The starting design was a 66-residue helical minibinder directed at a winged helix-turn-helix domain-containing protein from an uncultured Acetatifactor sp. All structures and binding effects described here were predicted by computation, and none was observed experimentally.

Target sequence: MSCWCVLKRNECSQNVYRMDNVAIHEKEHMVLLDGNPVELKPMEYSLLLMLVRHPNMVFSREQLLQEVWGDRYFGETRTVDNHIAILRKKLNWSEKIVTVHRVGYKLEVR

Starting binder sequence: SNMSKEEKIKRIKEIAAEAKEKAKKNGDKAAFYDALRQIFDIIADDDKDEELLELASDFDDEMAAA

Co-folded model of the target and the binder:
């Protein structure tokens, strides 16, 4: 269990990320879609947090592996594509998480 | 490809089980990463099949927790 889920020490009661129809209650590890709980597996949740913390920033698959999976992950980058697809479906975010062709992914916020 | 979806599911589960057993004996994360590569190779042209992708995600999340 990494320390990534504690970005703002001593502020966990106020750590709610809101992005369109999704609310993330970081302290409770809880994600709401239109007010209803959504079950995310640990890596799905970690990937979501990475994207919402850096809206409009493009991450390569390799960057996401390093930042989200950590360590010396030996390189099945297709797991990134898989987890992106899962997030798009579970959050109804097919147009919010944008594939930047041959570069990577971003969460688009206007 | 030649494998049916049911055959892919069976093979993916076998690869995952073998990797877990091998990692248990050797204490080695390399078996997990190699298994994940094999699983995605088996999925191959069904890379939008939600059931197959969930199996890969389940294994990846178990690997990360180990």
């Amino acid at each position: 269990m990494s320390c990534w889920c504690v970005l703002k020490r001593n502020e966990c009661s106020q750590n709610v990320y809101r992005m369109d129809n999704v609310a993330i209650h970081e302290k409770e590890h809880m994600v709401l879609l239109d007010g209803n709980p959504v079950e995310l597996k640990p890596m799905e949740y970690s990937l979501l947090l990475m994207l919402v913390r850096h809206p409009n920033m493009v991450f390569s698959r390799e960057q996401l592996l390093q930042e989200v999976w950590g360590d010396r992950y030996f390189g099945e980058t297709r797991t990134v594509d898989n987890h992106i697809a899962i997030l798009r479906k579970k959050l109804n975010w097919s147009e919010k998480i944008v594939t930047v062709h041959r570069v990577g992914y971003k969460l688009e916020v206007r | 490809s030649n494998m049916s979806k049911e055959e892919k599911i069976k093979r993916i589960k076998e690869i995952a089980a073998e990797a877990k057993e091998k990692a248990k004996k050797n204490g080695d994360k390399a078996a997990f990463y190699d298994a994940l590569r094999q699983i995605f190779d088996i999925i191959a042209d069904d890379d939008k099949d939600e059931e197959l992708l969930e199996l890969a995600s389940d294994f990846d999340d178990e690997m990360a927790a180990a």

The binder met the target with its second and third helices. From helix 2, Y33 lay against target loop residues Y73 and F74, L36 and F40 covered the stretch from target E76 to N82, and D41 formed a salt bridge with target R78. Along helix 3, L53 rested on target N82, E50 paired with target K89, and E54 and D58 both paired with target K41. Toward the end of that helix, D60, D61 and A64 contacted target M43, W69 and H83 between them.

## Candidate 1: L36G

L36G in helix 2 produced a large predicted loss. The leucine had packed against target E76 and T79, and with glycine the complex could not be modelled reliably. Removing the side chain probably left a gap and may also have weakened the helix.

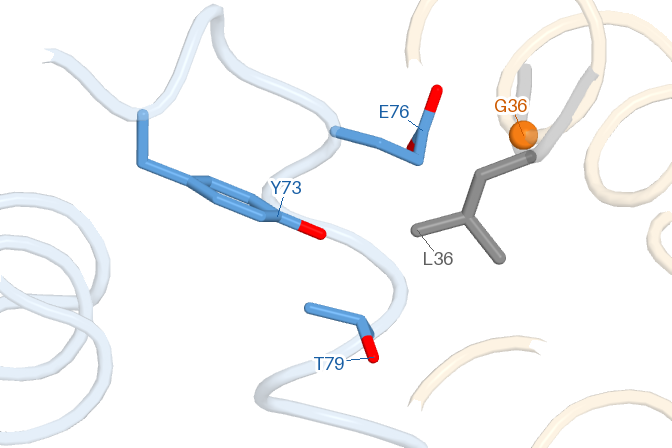
L36G overlaid on the earlier design's pose near target Y73, E76 and T79, with the old side chain gray, the new one orange and target residues blue, as in all close-ups. These views use one predicted model apiece and draw its polar contacts as dashes; the text follows the consensus of the predictions, so the two can differ.

## Candidate 2: E50R/A64K

E50R/A64K was predicted to bind worse than the starting design, and its placement was uncertain. In helix 3, E50 had been paired with target K89 and A64 had touched target M43. Arginine could repel the lysine, and a charge might suit the methionine poorly, but the two effects were not separated.

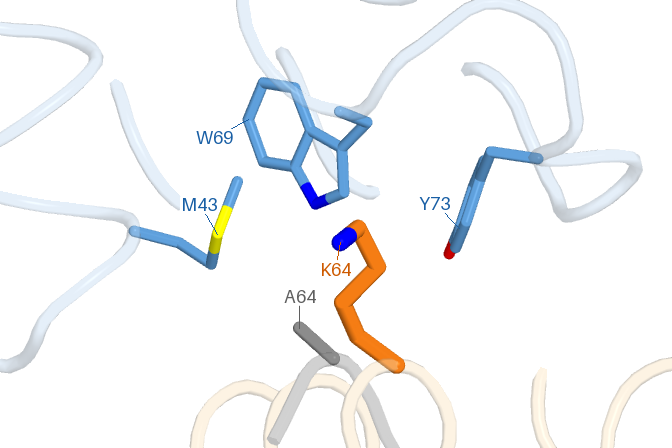
A64K with target M43, W69 and Y73.

## Candidate 3: F40N

With F40N, the design was far inferior by the score. The phenylalanine in helix 2 had spanned target E76, R78, T79 and N82, whereas the mutant had no dependable binding position. Although these target residues are polar, their carbon atoms offer a packing surface that a small amide probably covers poorly.

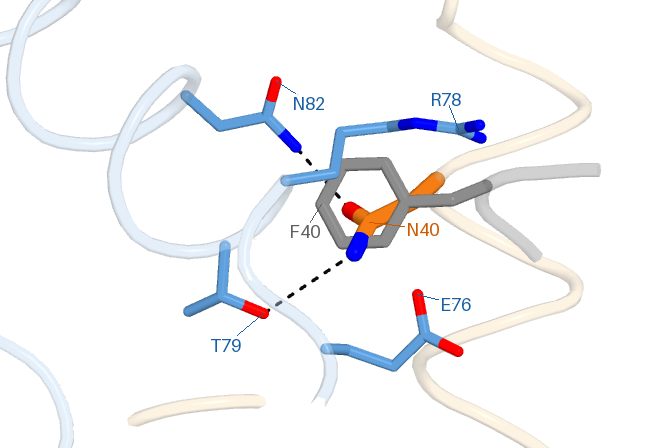
F40N with target E76, R78, T79 and N82.

## Candidate 4: D58V

D58V gave a predicted gain and became the best design so far. In helix 3, a salt bridge to target K41 gave way to valine packing on the same lysine, while binder D61 lost its hydrogen bond to target H83. Exposed salt bridges often contribute little, and this one may have been dispensable because binder E54 also paired with K41.

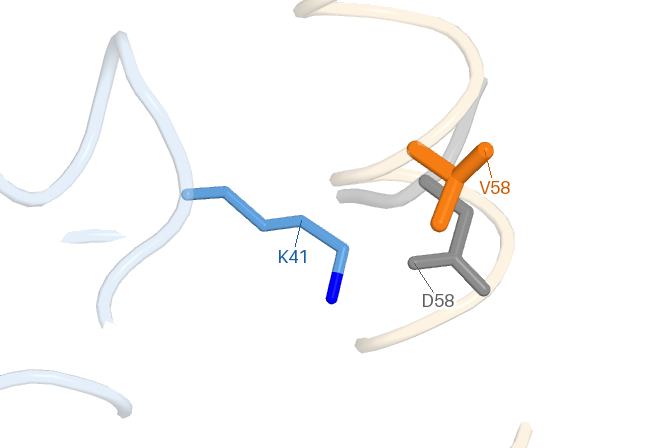
D58V with target K41.

## Candidate 5: E50L

E50L was superior by the score and was carried forward with D58V. The leucine gave up the salt bridge to target K89 but still packed against that residue and also reached target I86. Binder L53 gained contact with target A85 and I86, and binder K48 gained a backbone hydrogen bond to K89. This broader nonpolar patch apparently outweighed the contacts lost between binder D60 and target W69 and between binder D61 and the target M43 backbone.

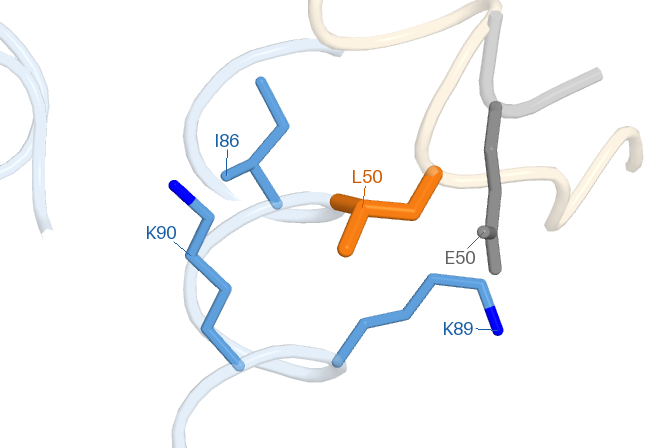
E50L with target I86, K89 and K90.

## Candidate 6: D41Y/A56G

A large predicted loss followed D41Y/A56G, and no trustworthy arrangement of the complex emerged. Tyrosine could not reproduce the salt bridge from D41 to target R78. A56 had only grazed target N82, but glycine there could have loosened helix 3, so either mutation might have been responsible.

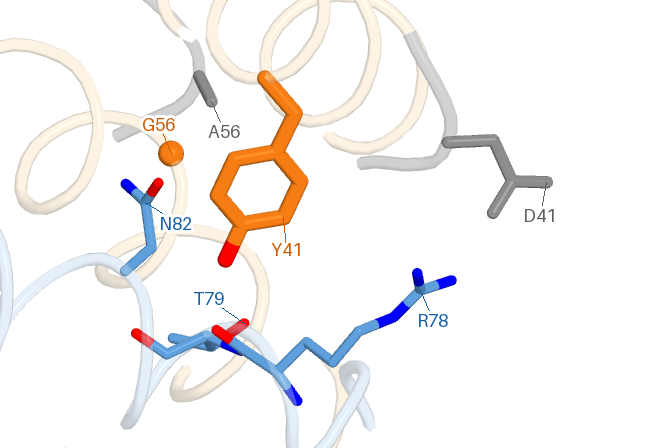
D41Y/A56G overlaid on the earlier design's pose, with target R78, T79 and N82.

## Candidate 7: Y33F

Y33F left predicted binding essentially unchanged and was not retained. The tyrosine had packed on target F74 and G75, and phenylalanine lay on G75 and E76 instead. The ring appeared able to rest on this loop without its hydroxyl.

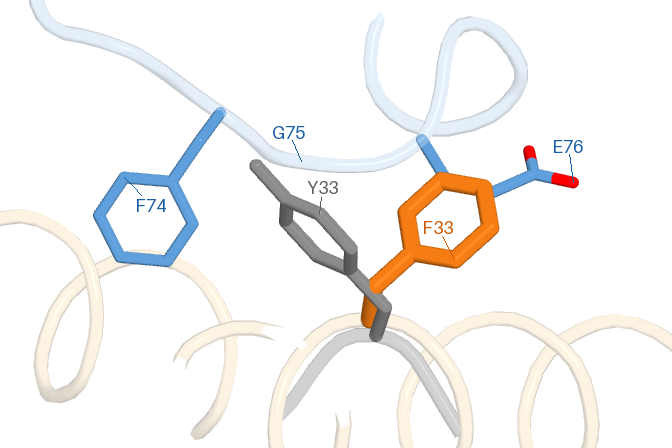
Y33F with target F74, G75 and E76.

## Candidate 8: L53A

L53A was predicted to bind worse than the best design so far. The leucine in helix 3 had packed against target N82, A85, I86 and K89, whereas alanine reached only I86 and kept the backbone hydrogen bond to N82. New contacts elsewhere, including a hydrogen bond from binder D60 to target W69, apparently did not make up for the smaller side chain.

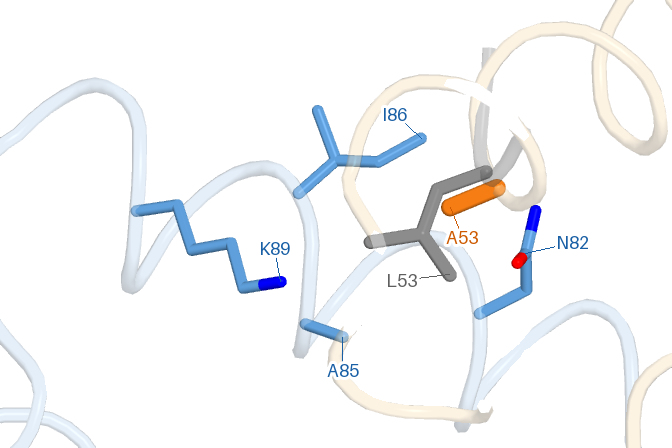
L53A with target N82, A85, I86 and K89.

## Candidate 9: R37E/F40N

R37E/F40N was far inferior by the score, with an unreliable modelled position. R37 had made only marginal contact with target R78, while F40 had covered the surface from target E76 to N82. F40N alone had already caused a large predicted loss, so the charge reversal showed no rescue and its own effect remained unknown.

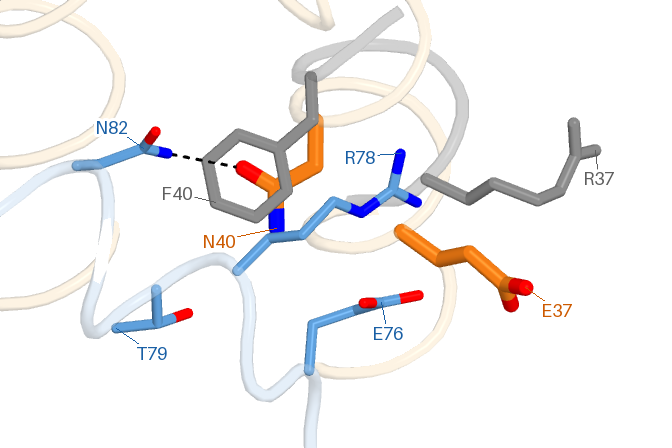
R37E/F40N with target E76, R78, T79 and N82.

## Candidate 10: L50F/E54L

The L50F/E54L pair was predicted to bind much worse and could not be placed with certainty. L50 had packed on target I86 and K89. E54 had bridged target K41 and K90, although it also lay near the like charge of target E44. The bulkier ring, the loss of those bridges, or both could explain the result.

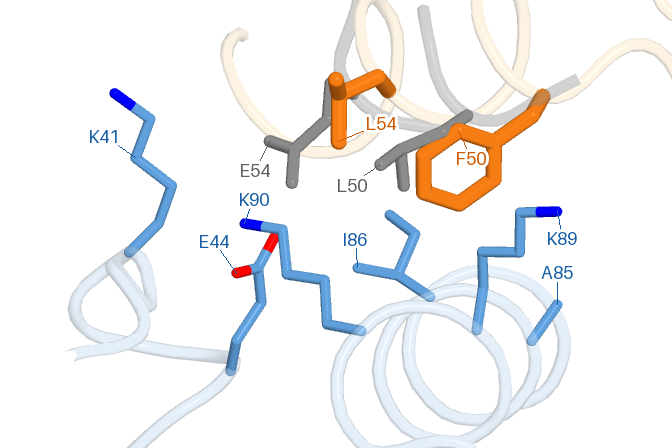
L50F/E54L with target K41, E44, A85, I86, K89 and K90.

## Candidate 11: F40I

F40I led to a large predicted loss. No reliable arrangement replaced the packing of phenylalanine on target E76, R78, T79 and N82, so nonpolar character alone was evidently insufficient. Isoleucine branches close to the backbone, which may have limited its reach or its fit in the helix.

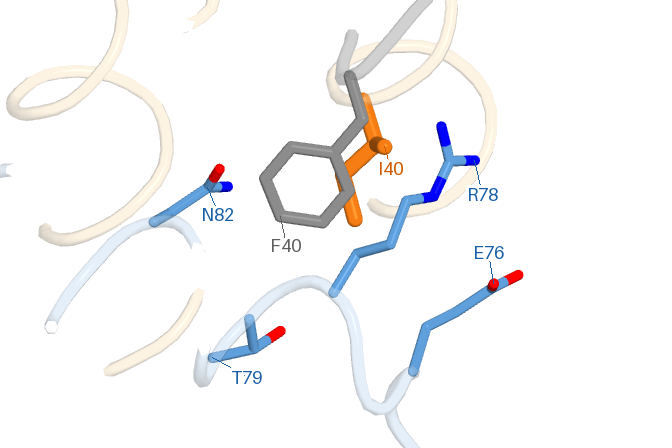
F40I with target E76, R78, T79 and N82.

## Candidate 12: L53E

L53E was predicted to bind far worse, and its position on the target was unresolved. The leucine had occupied a site lined by target N82, A85, I86 and K89. Burying a carboxylate against the nonpolar A85 and I86 would probably be costly, even with a lysine nearby.

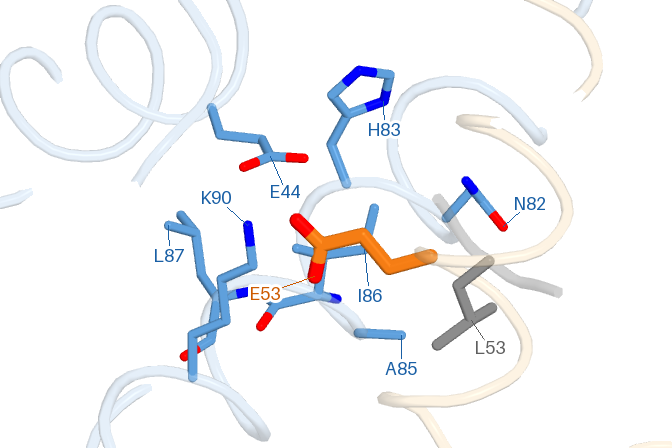
L53E overlaid on the earlier design's pose, with target E44, N82, H83, A85, I86, L87 and K90.

## Candidate 13: D60N/A64M

D60N/A64M brought a predicted gain, and both mutations joined the best design so far. Late in helix 3, D60 had hydrogen-bonded to target Y73 and T79, whereas asparagine kept the Y73 bond and packed on that residue. A64 had scarcely reached target W69, but methionine packed on both W69 and Y73. Binder S57 also gained a hydrogen bond to target H83. A neutral amide and a flexible nonpolar chain plausibly suited this aromatic patch, though neither was tested alone.

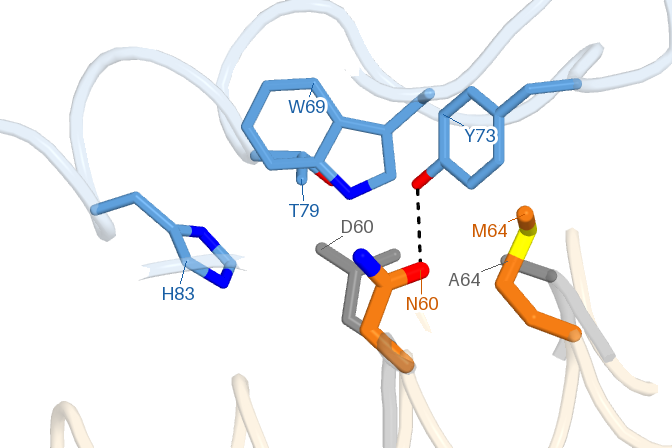
D60N/A64M with target W69, Y73, T79 and H83.

## Candidate 14: L53F/N60W

L53F/N60W scored as far inferior and yielded no credible docked structure. L53 had fitted against target A85, I86 and their neighbours, and N60 had hydrogen-bonded to target Y73. Either large ring could have crowded the interface.

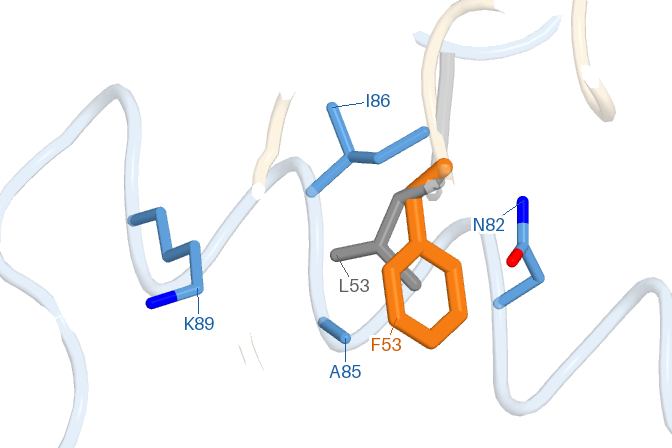
L53F overlaid on the earlier design's pose, with target N82, A85, I86 and K89.

## Candidate 15: L36H

L36H was predicted to bind better and was retained. By this stage the leucine made only glancing contact with target Y73, E76 and T79, whereas histidine packed on E76 and hydrogen-bonded to its backbone. Binder Y33 shifted from target F74 to E76, and binder N60 traded packing on Y73 for hydrogen bonds to target W69 and T79. Unlike glycine, histidine kept bulk here, and it added a polar group that probably suited the exposed loop backbone.

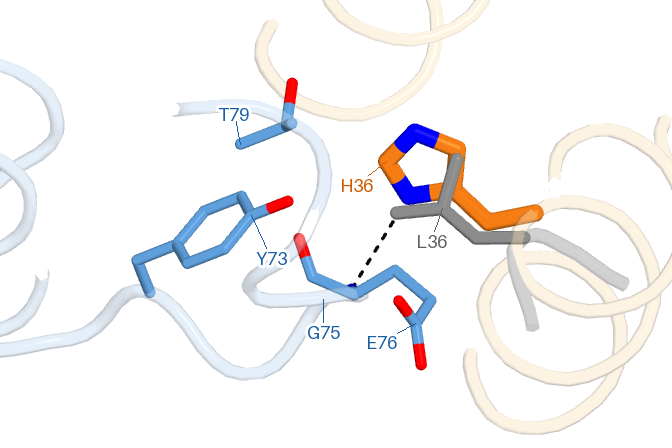
L36H with target Y73, G75, E76 and T79.

## Candidate 16: F40L/M63I

F40L/M63I was superior by the score and became the best design so far. Leucine kept the packing on target R78 and N82 but not on E76 or T79, and position 63 stayed at the fringe, near target Y73. Binder Y33 and H36 left E76, with Y33 now packing on target Y73 and F74 and hydrogen-bonding to the F74 backbone. Leucine, which is nonpolar and branches farther out than isoleucine, may have let helix 2 settle differently, but a contribution from M63I could not be excluded.

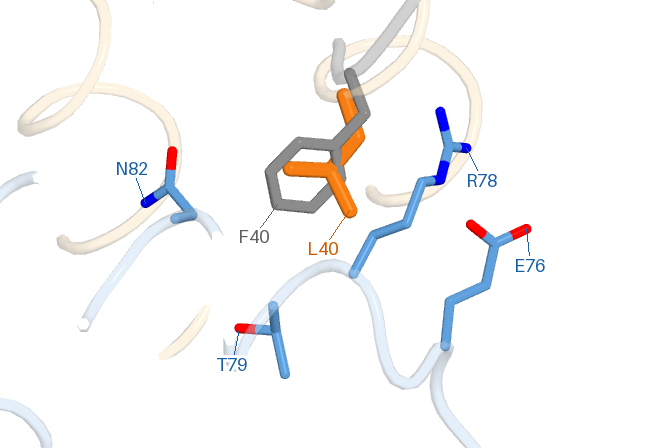
F40L with target E76, R78, T79 and N82.

## Candidate 17: I43N/E54Y

I43N/E54Y resulted in a large predicted loss. Tyrosine replaced the salt bridge to target K90 with a hydrogen bond and packing, and it kept contact with target I86. Position 43 in helix 2 lost its slight contact with target N82. Binder S57 lost its hydrogen bonds to target E44 and H83, and binder L50 left K90, although other contacts formed. These exchanges did not clearly explain the size of the loss, and asparagine may also have disturbed the binder's own core.

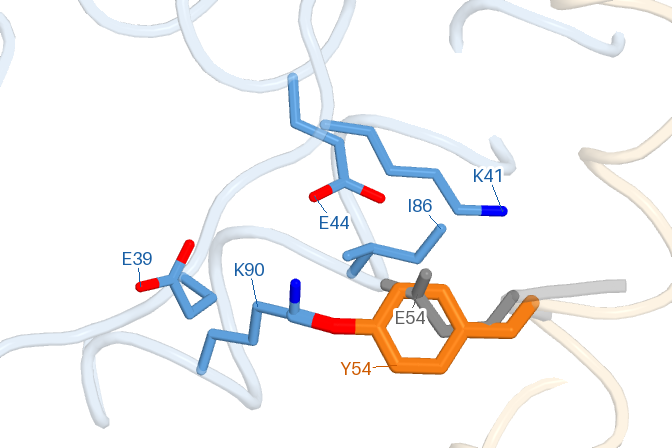
E54Y with target E39, K41, E44, I86 and K90.

## Candidate 18: Y33F

On this later background, Y33F scored about level with the best design so far and was not kept. Phenylalanine still packed on target Y73 and G75 but lost the packing and backbone hydrogen bond at F74. Binder H36 also lost a hydrogen bond to Y73, while binder L40 gained contact with target E76 and binder N60 with target T79. The hydroxyl again seemed dispensable.

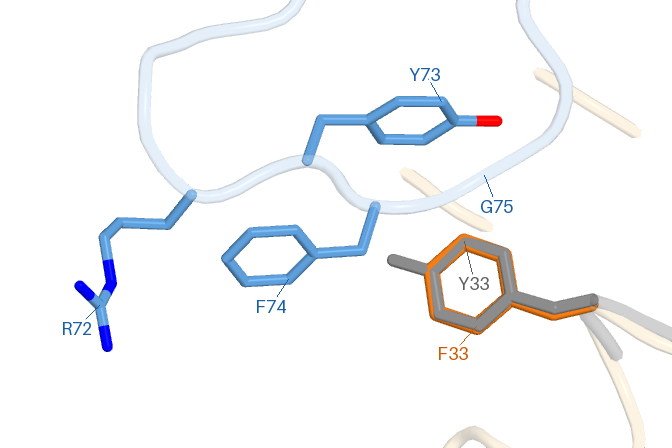
Y33F with target R72, Y73, F74 and G75.

## Candidate 19: E14Q/K48D

E14Q/K48D made no appreciable difference to predicted binding and was not adopted. Position 14 in helix 1 had no consistent target contact before or after. Loop position 48 kept its backbone hydrogen bond to target K89, an interaction that probably depends little on the side chain.

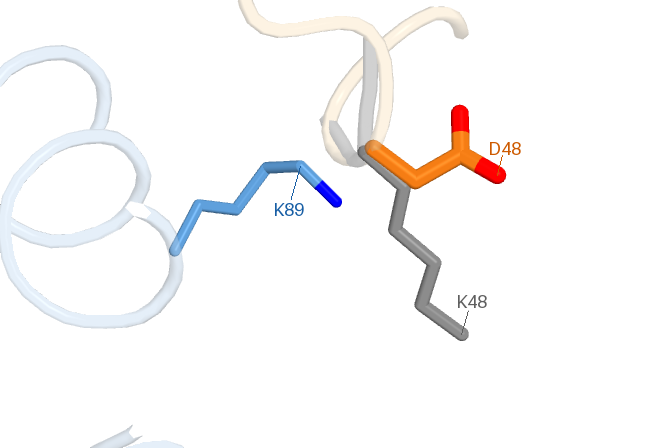
K48D with target K89.

## The final design and the target's preferences

The best design overall was candidate 16, which carried L36H/F40L/E50L/D58V/D60N/M63I/A64M. It was predicted to bind far better than the starting design, and its interface was modelled with confidence.

Final binder sequence: SNMSKEEKIKRIKEIAAEAKEKAKKNGDKAAFYDAHRQILDIIADDDKDLELLELASVFNDEIMAA

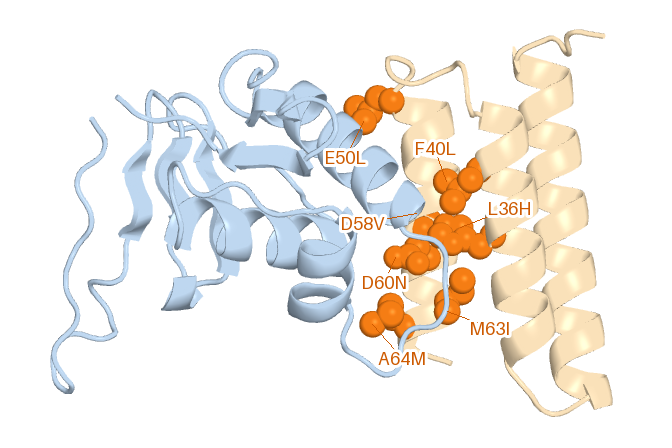
The whole final complex, with the target pale blue, the binder pale orange and the side chains that differ from the start as orange spheres.

On helix 3, the predictions favored leucines at binder positions 50 and 53 over the nonpolar patch around target I86, and valine over aspartate at 58. They also favored N60 and M64, as a pair, against target W69 and Y73, with binder S57 and D61 supplying nearby hydrogen bonds. On helix 2, they favored an aromatic ring at 33 and histidine at 36 along the target loop. Position 40 was best served by phenylalanine or, together with I63, by leucine against target R78 and N82.

The predictions argued against glycine at 36, asparagine or isoleucine at 40, and alanine or glutamate at 53. Aromatic replacements at 50, 53 and 60 fared poorly, as did removal of the salt bridges from binder D41 to target R78 and from binder E54 to target K90, although all of these were tested only alongside another mutation. Overall, the models favored medium-sized nonpolar side chains against the target's helices, with hydrogen-bonding groups and selected charge pairs around them.